Side chains at the interface of a minibinder and a Pseudomonas immunity protein

The starting design was a helical minibinder of 74 residues, set against the strands, loops and a helical stretch of its target, an Immunity protein 45 domain-containing protein from Pseudomonas.

Target sequence: MEGVKLVDSLAPAITRGQIFRLPARWPYEEIVEFMVVDIPDEQYGHSIAVASGNKAGLLVVRLPVESCFSGTREISREWLIENWAKWVYPDCPVGNVYLFKQTDVPSNLIER

Starting binder sequence: MITLDEFADEVVEDYFENDPDLSVDDFERQLNLAISDFLAENNLMEEFAPSVSIVQYAAQYIERVKARKKELAQ

Structure prediction before any mutation:
């Protein structure tokens, strides 16, 4: 599955299970994937968790409720781009973040 | 209210006092969740987020936990 730069995506919303792939530094590997997880509630929007490497499963951040696209429980892409450095991972400029609808499956494997 | 650093220190001490047989990896998950909850309950998530992720913050404590466990095993 081919990803698109987050800043170039045409989808206005980002949903649970979607993946960000980006260059990173310690304690992550040189490339890390984050995933949108959990369900928004009255206090917080989605969480971002690590999806790859030795830190997989750990929470990166809980996003604020204003991250949700109006009238939905989905992340507003525009909000996320504007707030990436403040909320998610300032060590990687948002222009270098790639968005995938799901985790990649190696081309020589079949999953599901 | 105690600071995040003081809170994290207390979580580490509780681990050594009450559940030292829990693996460091499982403790890292516990610490990650505890920090997340502390930041959320005290409305600190926004102030905290620009500096580091919860993973990056906790990693320094995990290195200290590893070092202390190595020393205690001697």
């Amino acid at each position: 599955m081919e990803g698109v730069k987050l800043v170039d995506s045409l989808a206005p919303a980002i949903t649970r299970g979607q993946i960000f792939r980006l260059p990173a530094r310690w304690p992550y590997e040189e490339i890390v994937e984050f995933m949108v997880v959990d369900i928004p509630d009255e206090q917080y929007g989605h969480s971002i968790a690590v999806a790859s490497g030795n830190k997989a499963g750990l929470l990166v951040v809980r996003l604020p409720v204003e991250s949700c696209f109006s009238g939905t429980r989905e992340i507003s892409r525009e909000w996320l781009i504007e707030n990436w450095a403040k909320w998610v991972y300032p060590d990687c400029p948002v222009g270098n973040v790639y968005l995938f609808k799901q985790t990649d499956v190696p081309s020589n494997l079949i999953e599901r | 209210m105690i600071t995040l650093d003081e809170f994290a220190d207390e979580v580490v001490e509780d681990y050594f006092e009450n559940d030292p047989d829990l693996s460091v990896d499982d403790f890292e998950r516990q610490l990650n969740l505890a920090i997340s909850d502390f930041l959320a309950e005290n409305n600190l998530m926004e102030e905290f987020a620009p500096s580091v992720s919860i993973v990056q913050y906790a990693a320094q404590y995990i290195e200290r936990v590893k070092a202390r466990k190595k020393e205690l095993a001697q």

The binder's second helix ran past target Lys55, Leu58, Leu59, Arg62 and Tyr44. Its third helix reached target Lys86 and Trp87, and its fourth extended from target Val60 to Trp26 and Pro27. All structures and binding effects described here were predicted by computer, and none was measured in a laboratory.

The first candidate carried p.Pro50Gly, at a third-helix proline that rested against target Lys86. Its predicted binding was on par with that of the starting design, which remained the running best. The glycine formed a backbone hydrogen bond with target Lys86, and binder Asn43 gained a hydrogen bond to target Gln43. These bonds may have offset the loss of the proline's packing and rigidity.

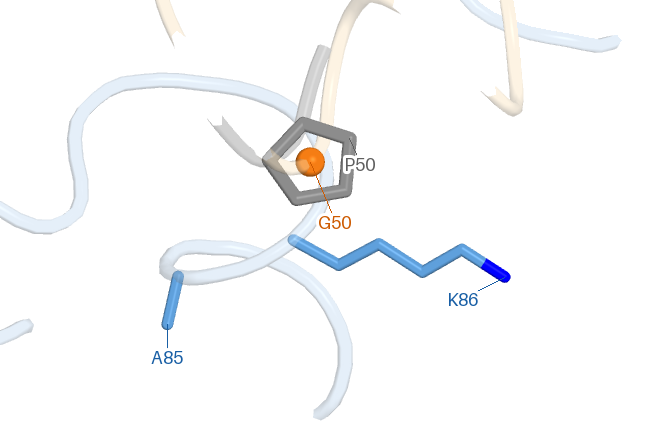
The site of p.Pro50Gly beside target Ala85 and Lys86, with the old side chain in gray, the new residue in orange and target residues in blue. In every panel, a dashed line is a polar contact in that particular model; some don't hold up in repeat predictions, and the text doesn't count them.

The next candidate combined p.Glu28Trp with p.Glu63Met. Binder Glu28, in the second helix, formed a salt bridge with target Lys55 and lay against Leu58, while Glu63, in the binder's fourth helix, only grazed target Trp26. In the prediction, this mutant looked like a large step backward. No reliable binding arrangement emerged, so there were no new contacts to inspect. Trading a charge pair for a bulky neutral ring was a plausible cause, although the two mutations were not separated.

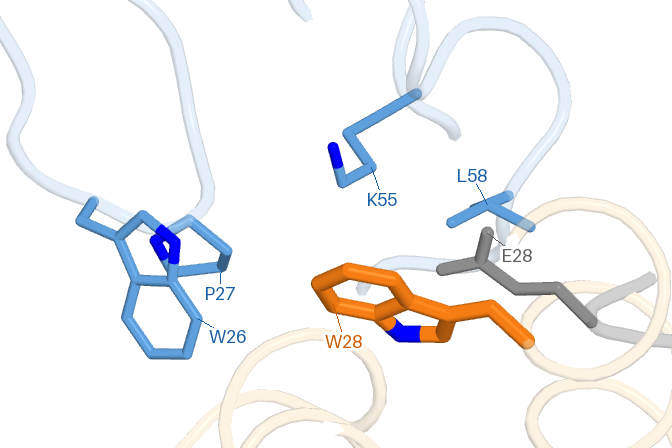
The p.Glu28Trp mutation with target Trp26, Pro27, Lys55 and Leu58.

Another candidate paired p.Arg29Lys with p.Glu63Asp. Binder Arg29, in the second helix, hydrogen-bonded to the backbone of target Gly57 and touched Leu58, and binder Glu63 lay at the fringe of target Trp26. The variant was predicted to bind about as well as the running best and was not kept. Both new residues reproduced the old contacts, though binder Ser53 lost its packing against target Val60. Each swap preserved charge, which probably explained the tolerance.

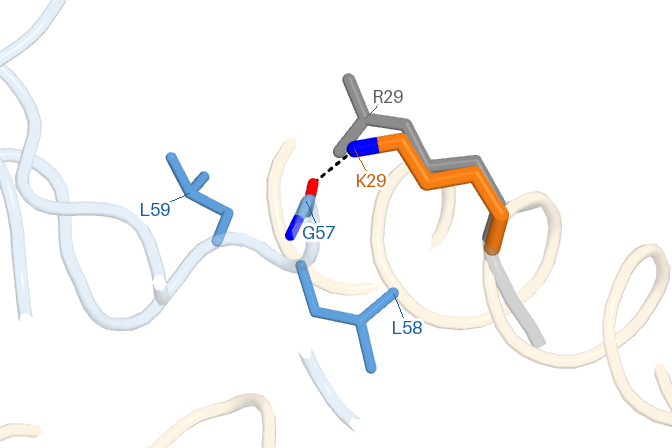
The p.Arg29Lys mutation with target Gly57, Leu58 and Leu59.

The mutations p.Glu28Lys and p.Asp37Glu changed two second-helix residues that formed salt bridges with target Lys55 and Arg62, respectively. When they were introduced, the modelled complex was far weaker. The binder could not be placed with confidence. The change at binder position 37 only lengthened an acid, whereas that at 28 put a positive charge opposite target Lys55, making repulsion the likelier explanation.

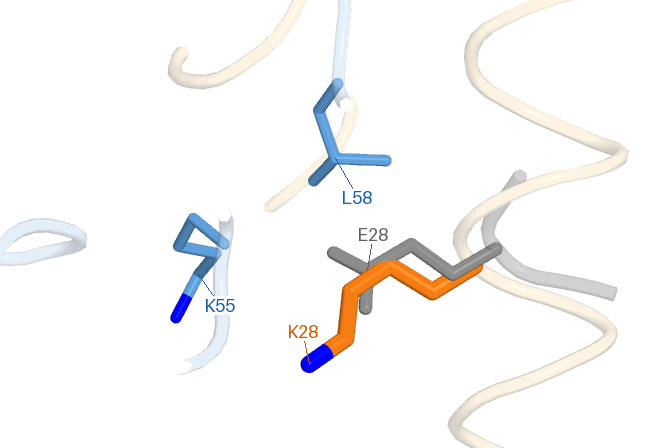
The p.Glu28Lys mutation with target Lys55 and Leu58.

Next came p.Ala40Phe with p.Gln56Leu. Binder Ala40, in the second helix, touched target Tyr44, and binder Gln56, in the fourth, lay against target Pro27 and Tyr89. Computed binding was worse than that of the running best. The phenylalanine kept contact with target Tyr44 and added a hydrogen bond through its backbone, while the leucine shifted to target Trp26. Binder Ser36 and Asp37 lost their polar links to target Arg62, and binder Met45 left target Val61. Either mutation could have unsettled the fit.

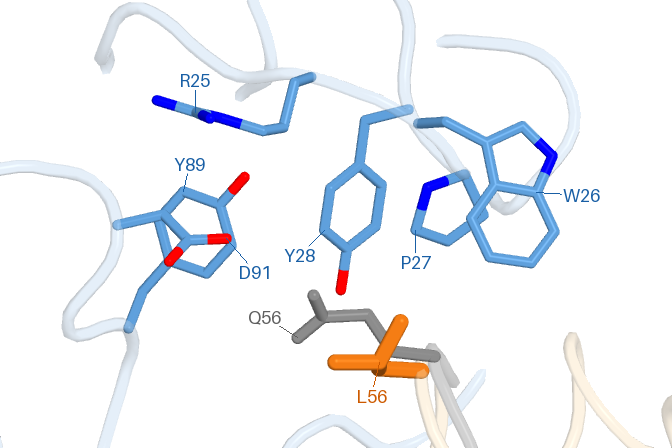
The p.Gln56Leu mutation with target Arg25, Trp26, Pro27, Tyr28, Tyr89 and Asp91.

The pair p.Ala49Leu and p.Ala59Val enlarged two alanines, the first in the third helix against target Trp87 and the second in the fourth against target Trp26 and Pro27. As modelled, this mutant looked like a wash, and it was set aside. The valine kept both partners, but the leucine lost target Trp87 and only brushed Lys86. The extra hydrophobic bulk apparently found little additional surface to cover.

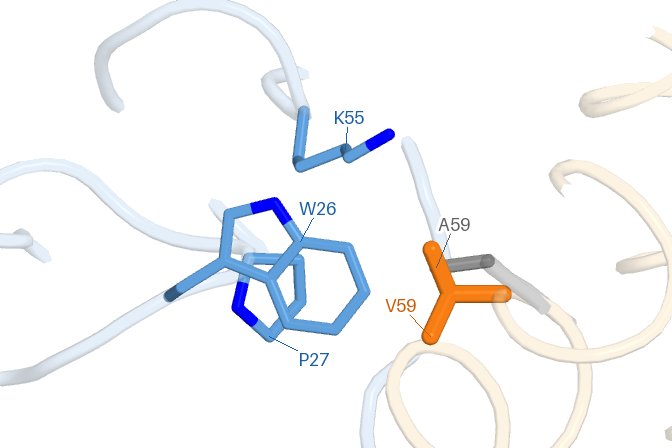
The p.Ala59Val mutation with target Trp26, Pro27 and Lys55.

A further candidate joined p.Glu28Lys to p.Leu39Ile, altering the salt-bridge partner of target Lys55 and a second-helix leucine that scarcely reached target Tyr44. It was expected to bind far less avidly than the running best. Again no dependable placement was found. Two candidates with the same charge reversal but different accompanying mutations had now fared alike, which pointed toward binder position 28.

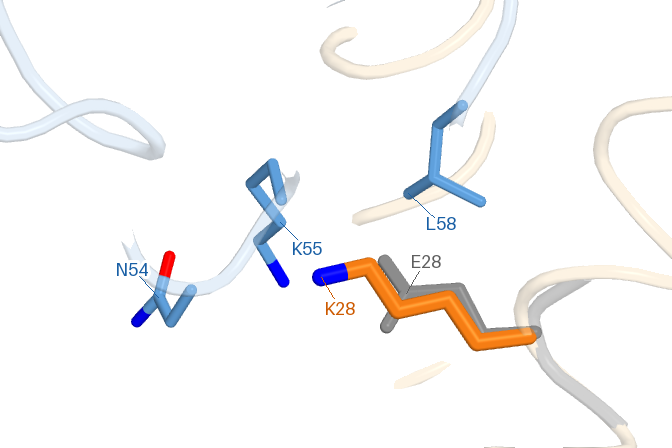
The p.Glu28Lys mutation, laid onto the earlier design's pose, with target Asn54, Lys55 and Leu58.

The single mutation p.Ile54Thr fell at the start of the fourth helix, where the isoleucine met target Val60 through both side-chain packing and a hydrogen bond between backbones. With threonine there, the predicted complex was weaker. The new residue hydrogen-bonded to the backbone of target Leu59 and Val60, but neither it nor binder Ser53 packed against that valine any longer. Hydrogen bonds at an interface replace bonds to water, so they probably repaid little of the lost hydrophobic contact.

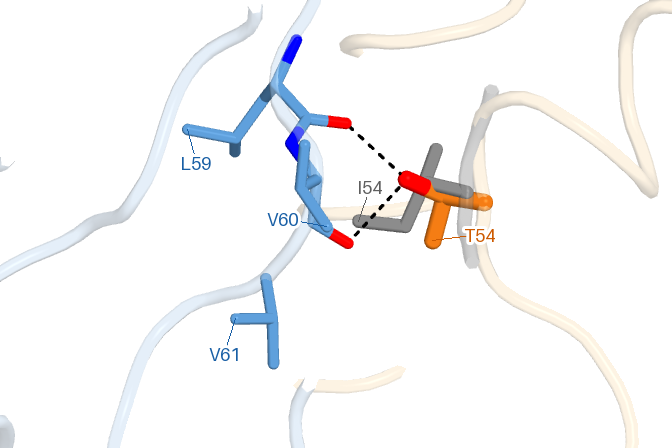
The p.Ile54Thr mutation with target Leu59, Val60 and Val61.

The combination of p.Glu28Trp and p.Ile54Leu changed the glutamate facing target Lys55 and the isoleucine on target Val60. Predicted binding was far worse than that of the running best. The binder's position was too uncertain to assign contacts. Because the tryptophan had already appeared in a similarly poor candidate, this result said little about whether leucine suited binder position 54.

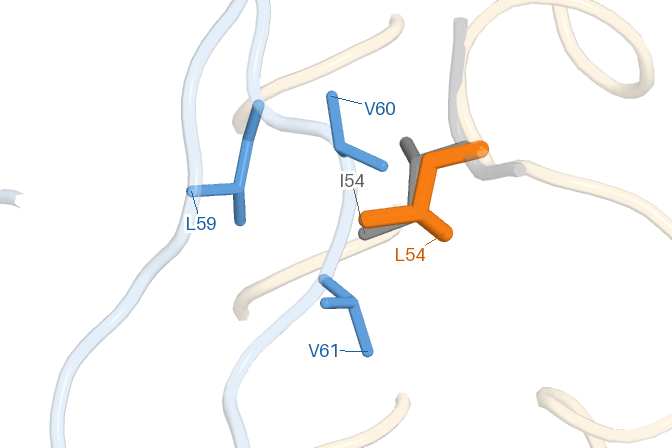
The p.Ile54Leu mutation with target Leu59, Val60 and Val61.

The mutation p.Ala40Val replaced the second-helix alanine that touched target Tyr44. In the computation, this mutant looked like an improvement, and it became the running best. The valine still lay against target Tyr44, and its compact branched side chain probably covered the ring better than a methyl group had. Binder Ser36 and Asp37 lost their bonds to target Arg62, suggesting that those links were dispensable and that their loss alone did not explain the earlier result with phenylalanine.

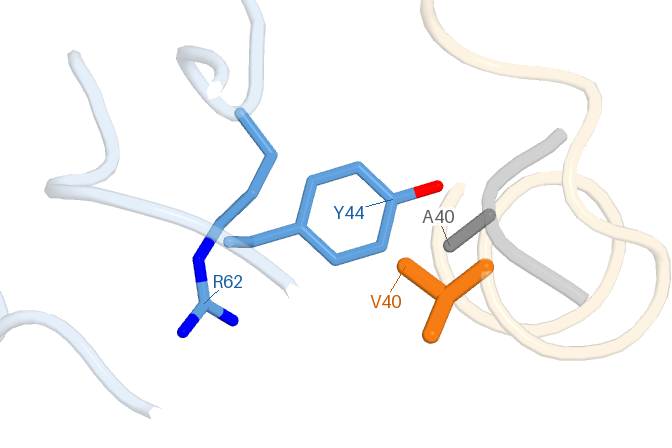
The p.Ala40Val mutation with target Tyr44 and Arg62.

On that background, p.Ala59Ser and p.Gln60Ile changed neighbors in the fourth helix. The alanine sat against target Trp26 and Pro27, and the glutamine only skimmed that tryptophan. The variant was predicted to bind more avidly than the running best, and both mutations were carried forward. The serine kept the alanine's partners and the isoleucine remained marginal, so the contacts did not explain the gain, and neither mutation could be credited alone.

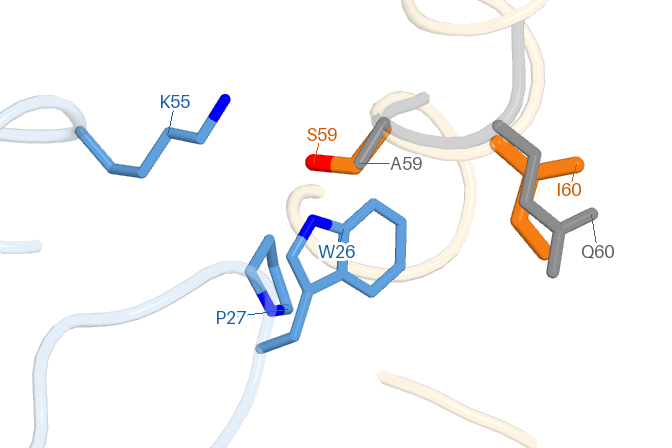
The p.Ala59Ser and p.Gln60Ile mutations with target Trp26, Pro27 and Lys55.

The following candidate carried p.Glu28Ser and p.Pro50Ser, replacing the glutamate on target Lys55 and Leu58 and the proline on target Lys86. With both introduced, the computed complex was far weaker. Binder Ser28 made no salt bridge and hardly reached target Leu58, while binder Ser50 formed the backbone bond to target Lys86 seen earlier with glycine. Several fourth-helix contacts also shifted. Since removing the proline had been tolerated before, the missing glutamate was the likelier cause, even without added bulk or a reversed charge.

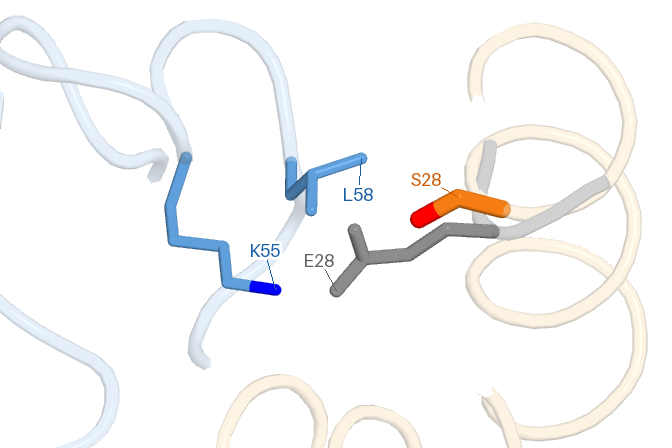
The p.Glu28Ser mutation with target Lys55 and Leu58.

The mutation p.Ile54Lys replaced the isoleucine that packed against target Val60 and bonded to its backbone. Modelled binding was far worse than that of the running best. The lysine lost both interactions and made only glancing contact with target Leu59, Val60 and Val61. Binder Met45 also lost target Val61, and contacts rearranged along the fourth helix. Together with the threonine result, this suggested that the patch needed a nonpolar partner and tolerated a charge especially poorly.

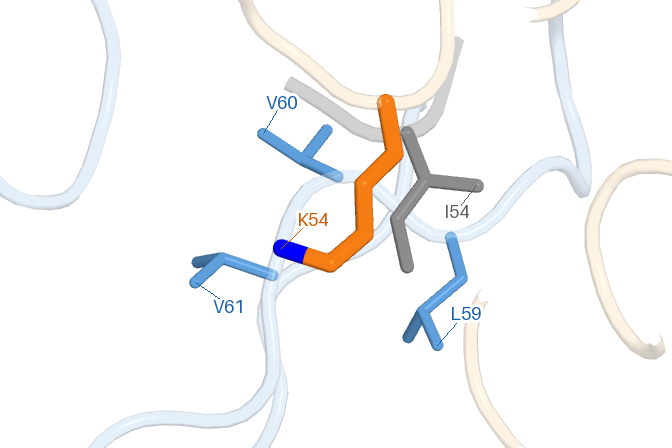
The p.Ile54Lys mutation with target Leu59, Val60 and Val61.

Then p.Val52Met was paired with p.Val55Ala. Binder Val52 sat in a loop with no lasting target contact, whereas binder Val55, in the fourth helix, touched target Tyr28, Lys55, Leu58 and Val60. By prediction, this mutant looked like a step forward, and it became the running best. The methionine likewise found no steady partner. The alanine kept target Tyr28 and Leu58 and gained a hydrogen bond between its backbone and that of target Leu59. Binder Ser59 now bonded to target Lys55 and binder Ile60 settled on target Trp26, while binder Gln56 lost target Tyr89. A smaller side chain may have let the helix sit closer, although a contribution from the methionine could not be excluded.

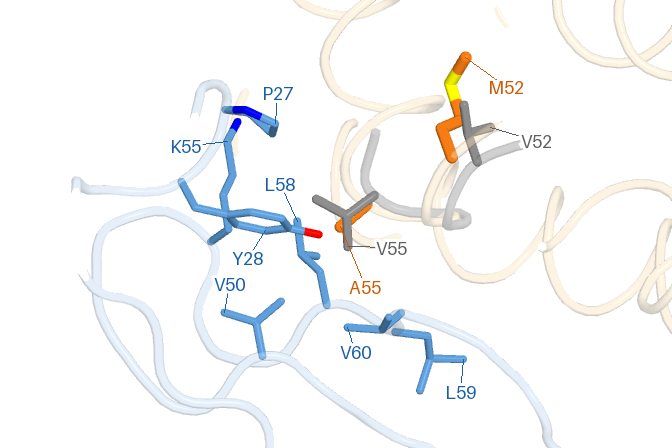
The p.Val55Ala and p.Val52Met mutations with target Pro27, Tyr28, Val50, Lys55, Leu58, Leu59 and Val60.

The mutation p.Met45Tyr changed a third-helix methionine that lay against target Val61, Arg62 and Trp87. The variant was expected to bind far less avidly than the running best. The tyrosine kept the first two partners but exchanged target Trp87 for Tyr44, and binder Ile54 lost its packing against target Val60. A rigid ring probably could not follow this surface as the flexible methionine had.

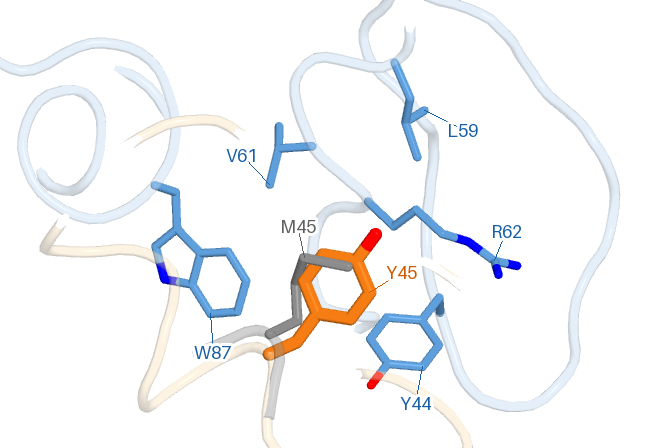
The p.Met45Tyr mutation with target Tyr44, Leu59, Val61, Arg62 and Trp87.

In the second helix, p.Asn32Met replaced an asparagine that touched target Leu58 and Leu59 and hydrogen-bonded to the latter's backbone. When it was introduced, the predicted complex was far weaker. The methionine still contacted both leucines, but the hydrogen bond was gone. Despite the hydrophobic surroundings, the target backbone here apparently needed a polar partner.

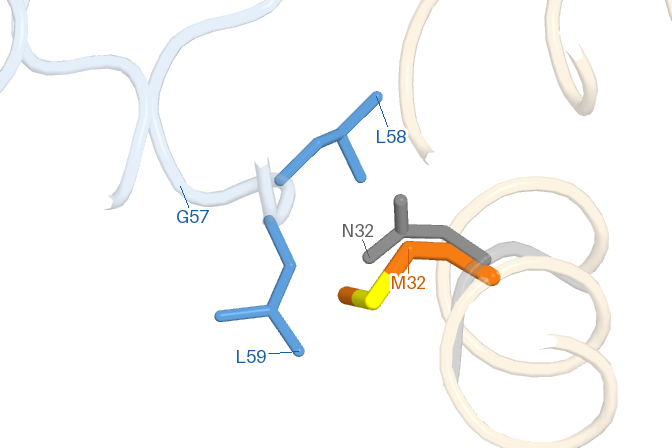
The p.Asn32Met mutation with target Gly57, Leu58 and Leu59.

Another candidate combined p.Val40Ala with p.Gln56Met. Binder Val40 by then touched target Tyr44 and Arg62, and binder Gln56 rested on target Pro27. Computed binding was worse than that of the running best. The alanine kept only target Tyr44, while the methionine reached target Trp26 as well as Pro27. Undoing the valine, which had helped on its own, probably accounted for the decline, leaving the methionine's effect unresolved.

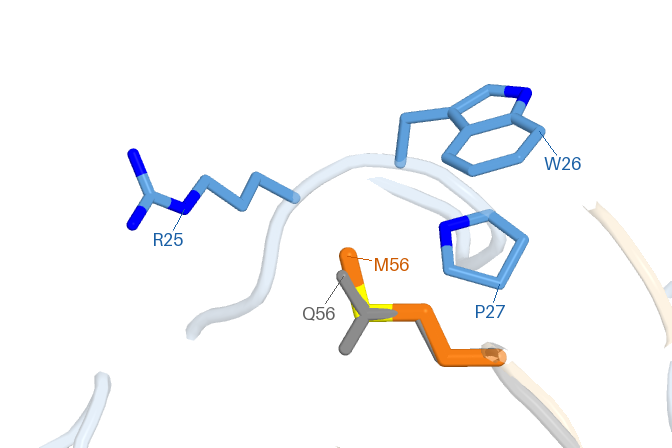
The p.Gln56Met mutation with target Arg25, Trp26 and Pro27.

The best design overall carried p.Ala40Val, p.Val52Met, p.Val55Ala, p.Ala59Ser and p.Gln60Ile. It ranked far above the start in predicted binding, and its interface was modelled with confidence.

Final binder sequence: MITLDEFADEVVEDYFENDPDLSVDDFERQLNLAISDFLVENNLMEEFAPSMSIAQYASIYIERVKARKKELAQ

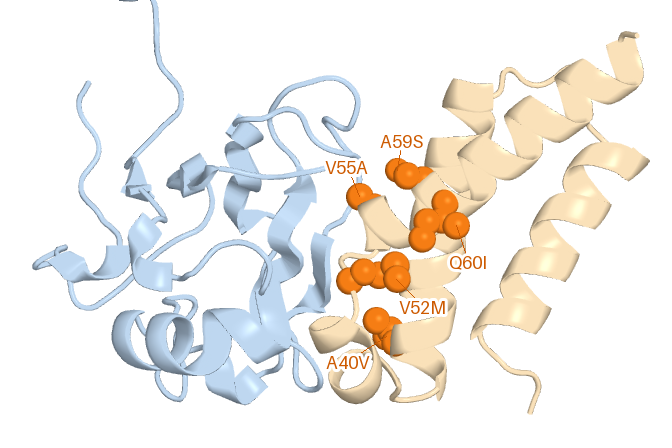
The whole final complex, with the target in pale blue, the binder in pale orange and the side chains that differ from the start as orange spheres.

The predictions favored a binder with two polar anchors: glutamate at position 28 for target Lys55, and asparagine at 32 for the backbone of target Leu59. Around them they favored well-fitted hydrophobic side chains, with isoleucine at 54 on target Val60, flexible methionine at 45 between target Val61 and Trp87, and valine at 40 on target Tyr44. Along the fourth helix, small residues at 55 and 59 and isoleucine at 60 belonged to the preferred set, although each was tested only in a pair. Binder positions 29, 49, 50 and 63 tolerated some change. The predictions argued against removing the acid at 28, giving up the hydrogen bond at 32, placing a polar or charged side chain at 54, or putting a tyrosine ring at 45.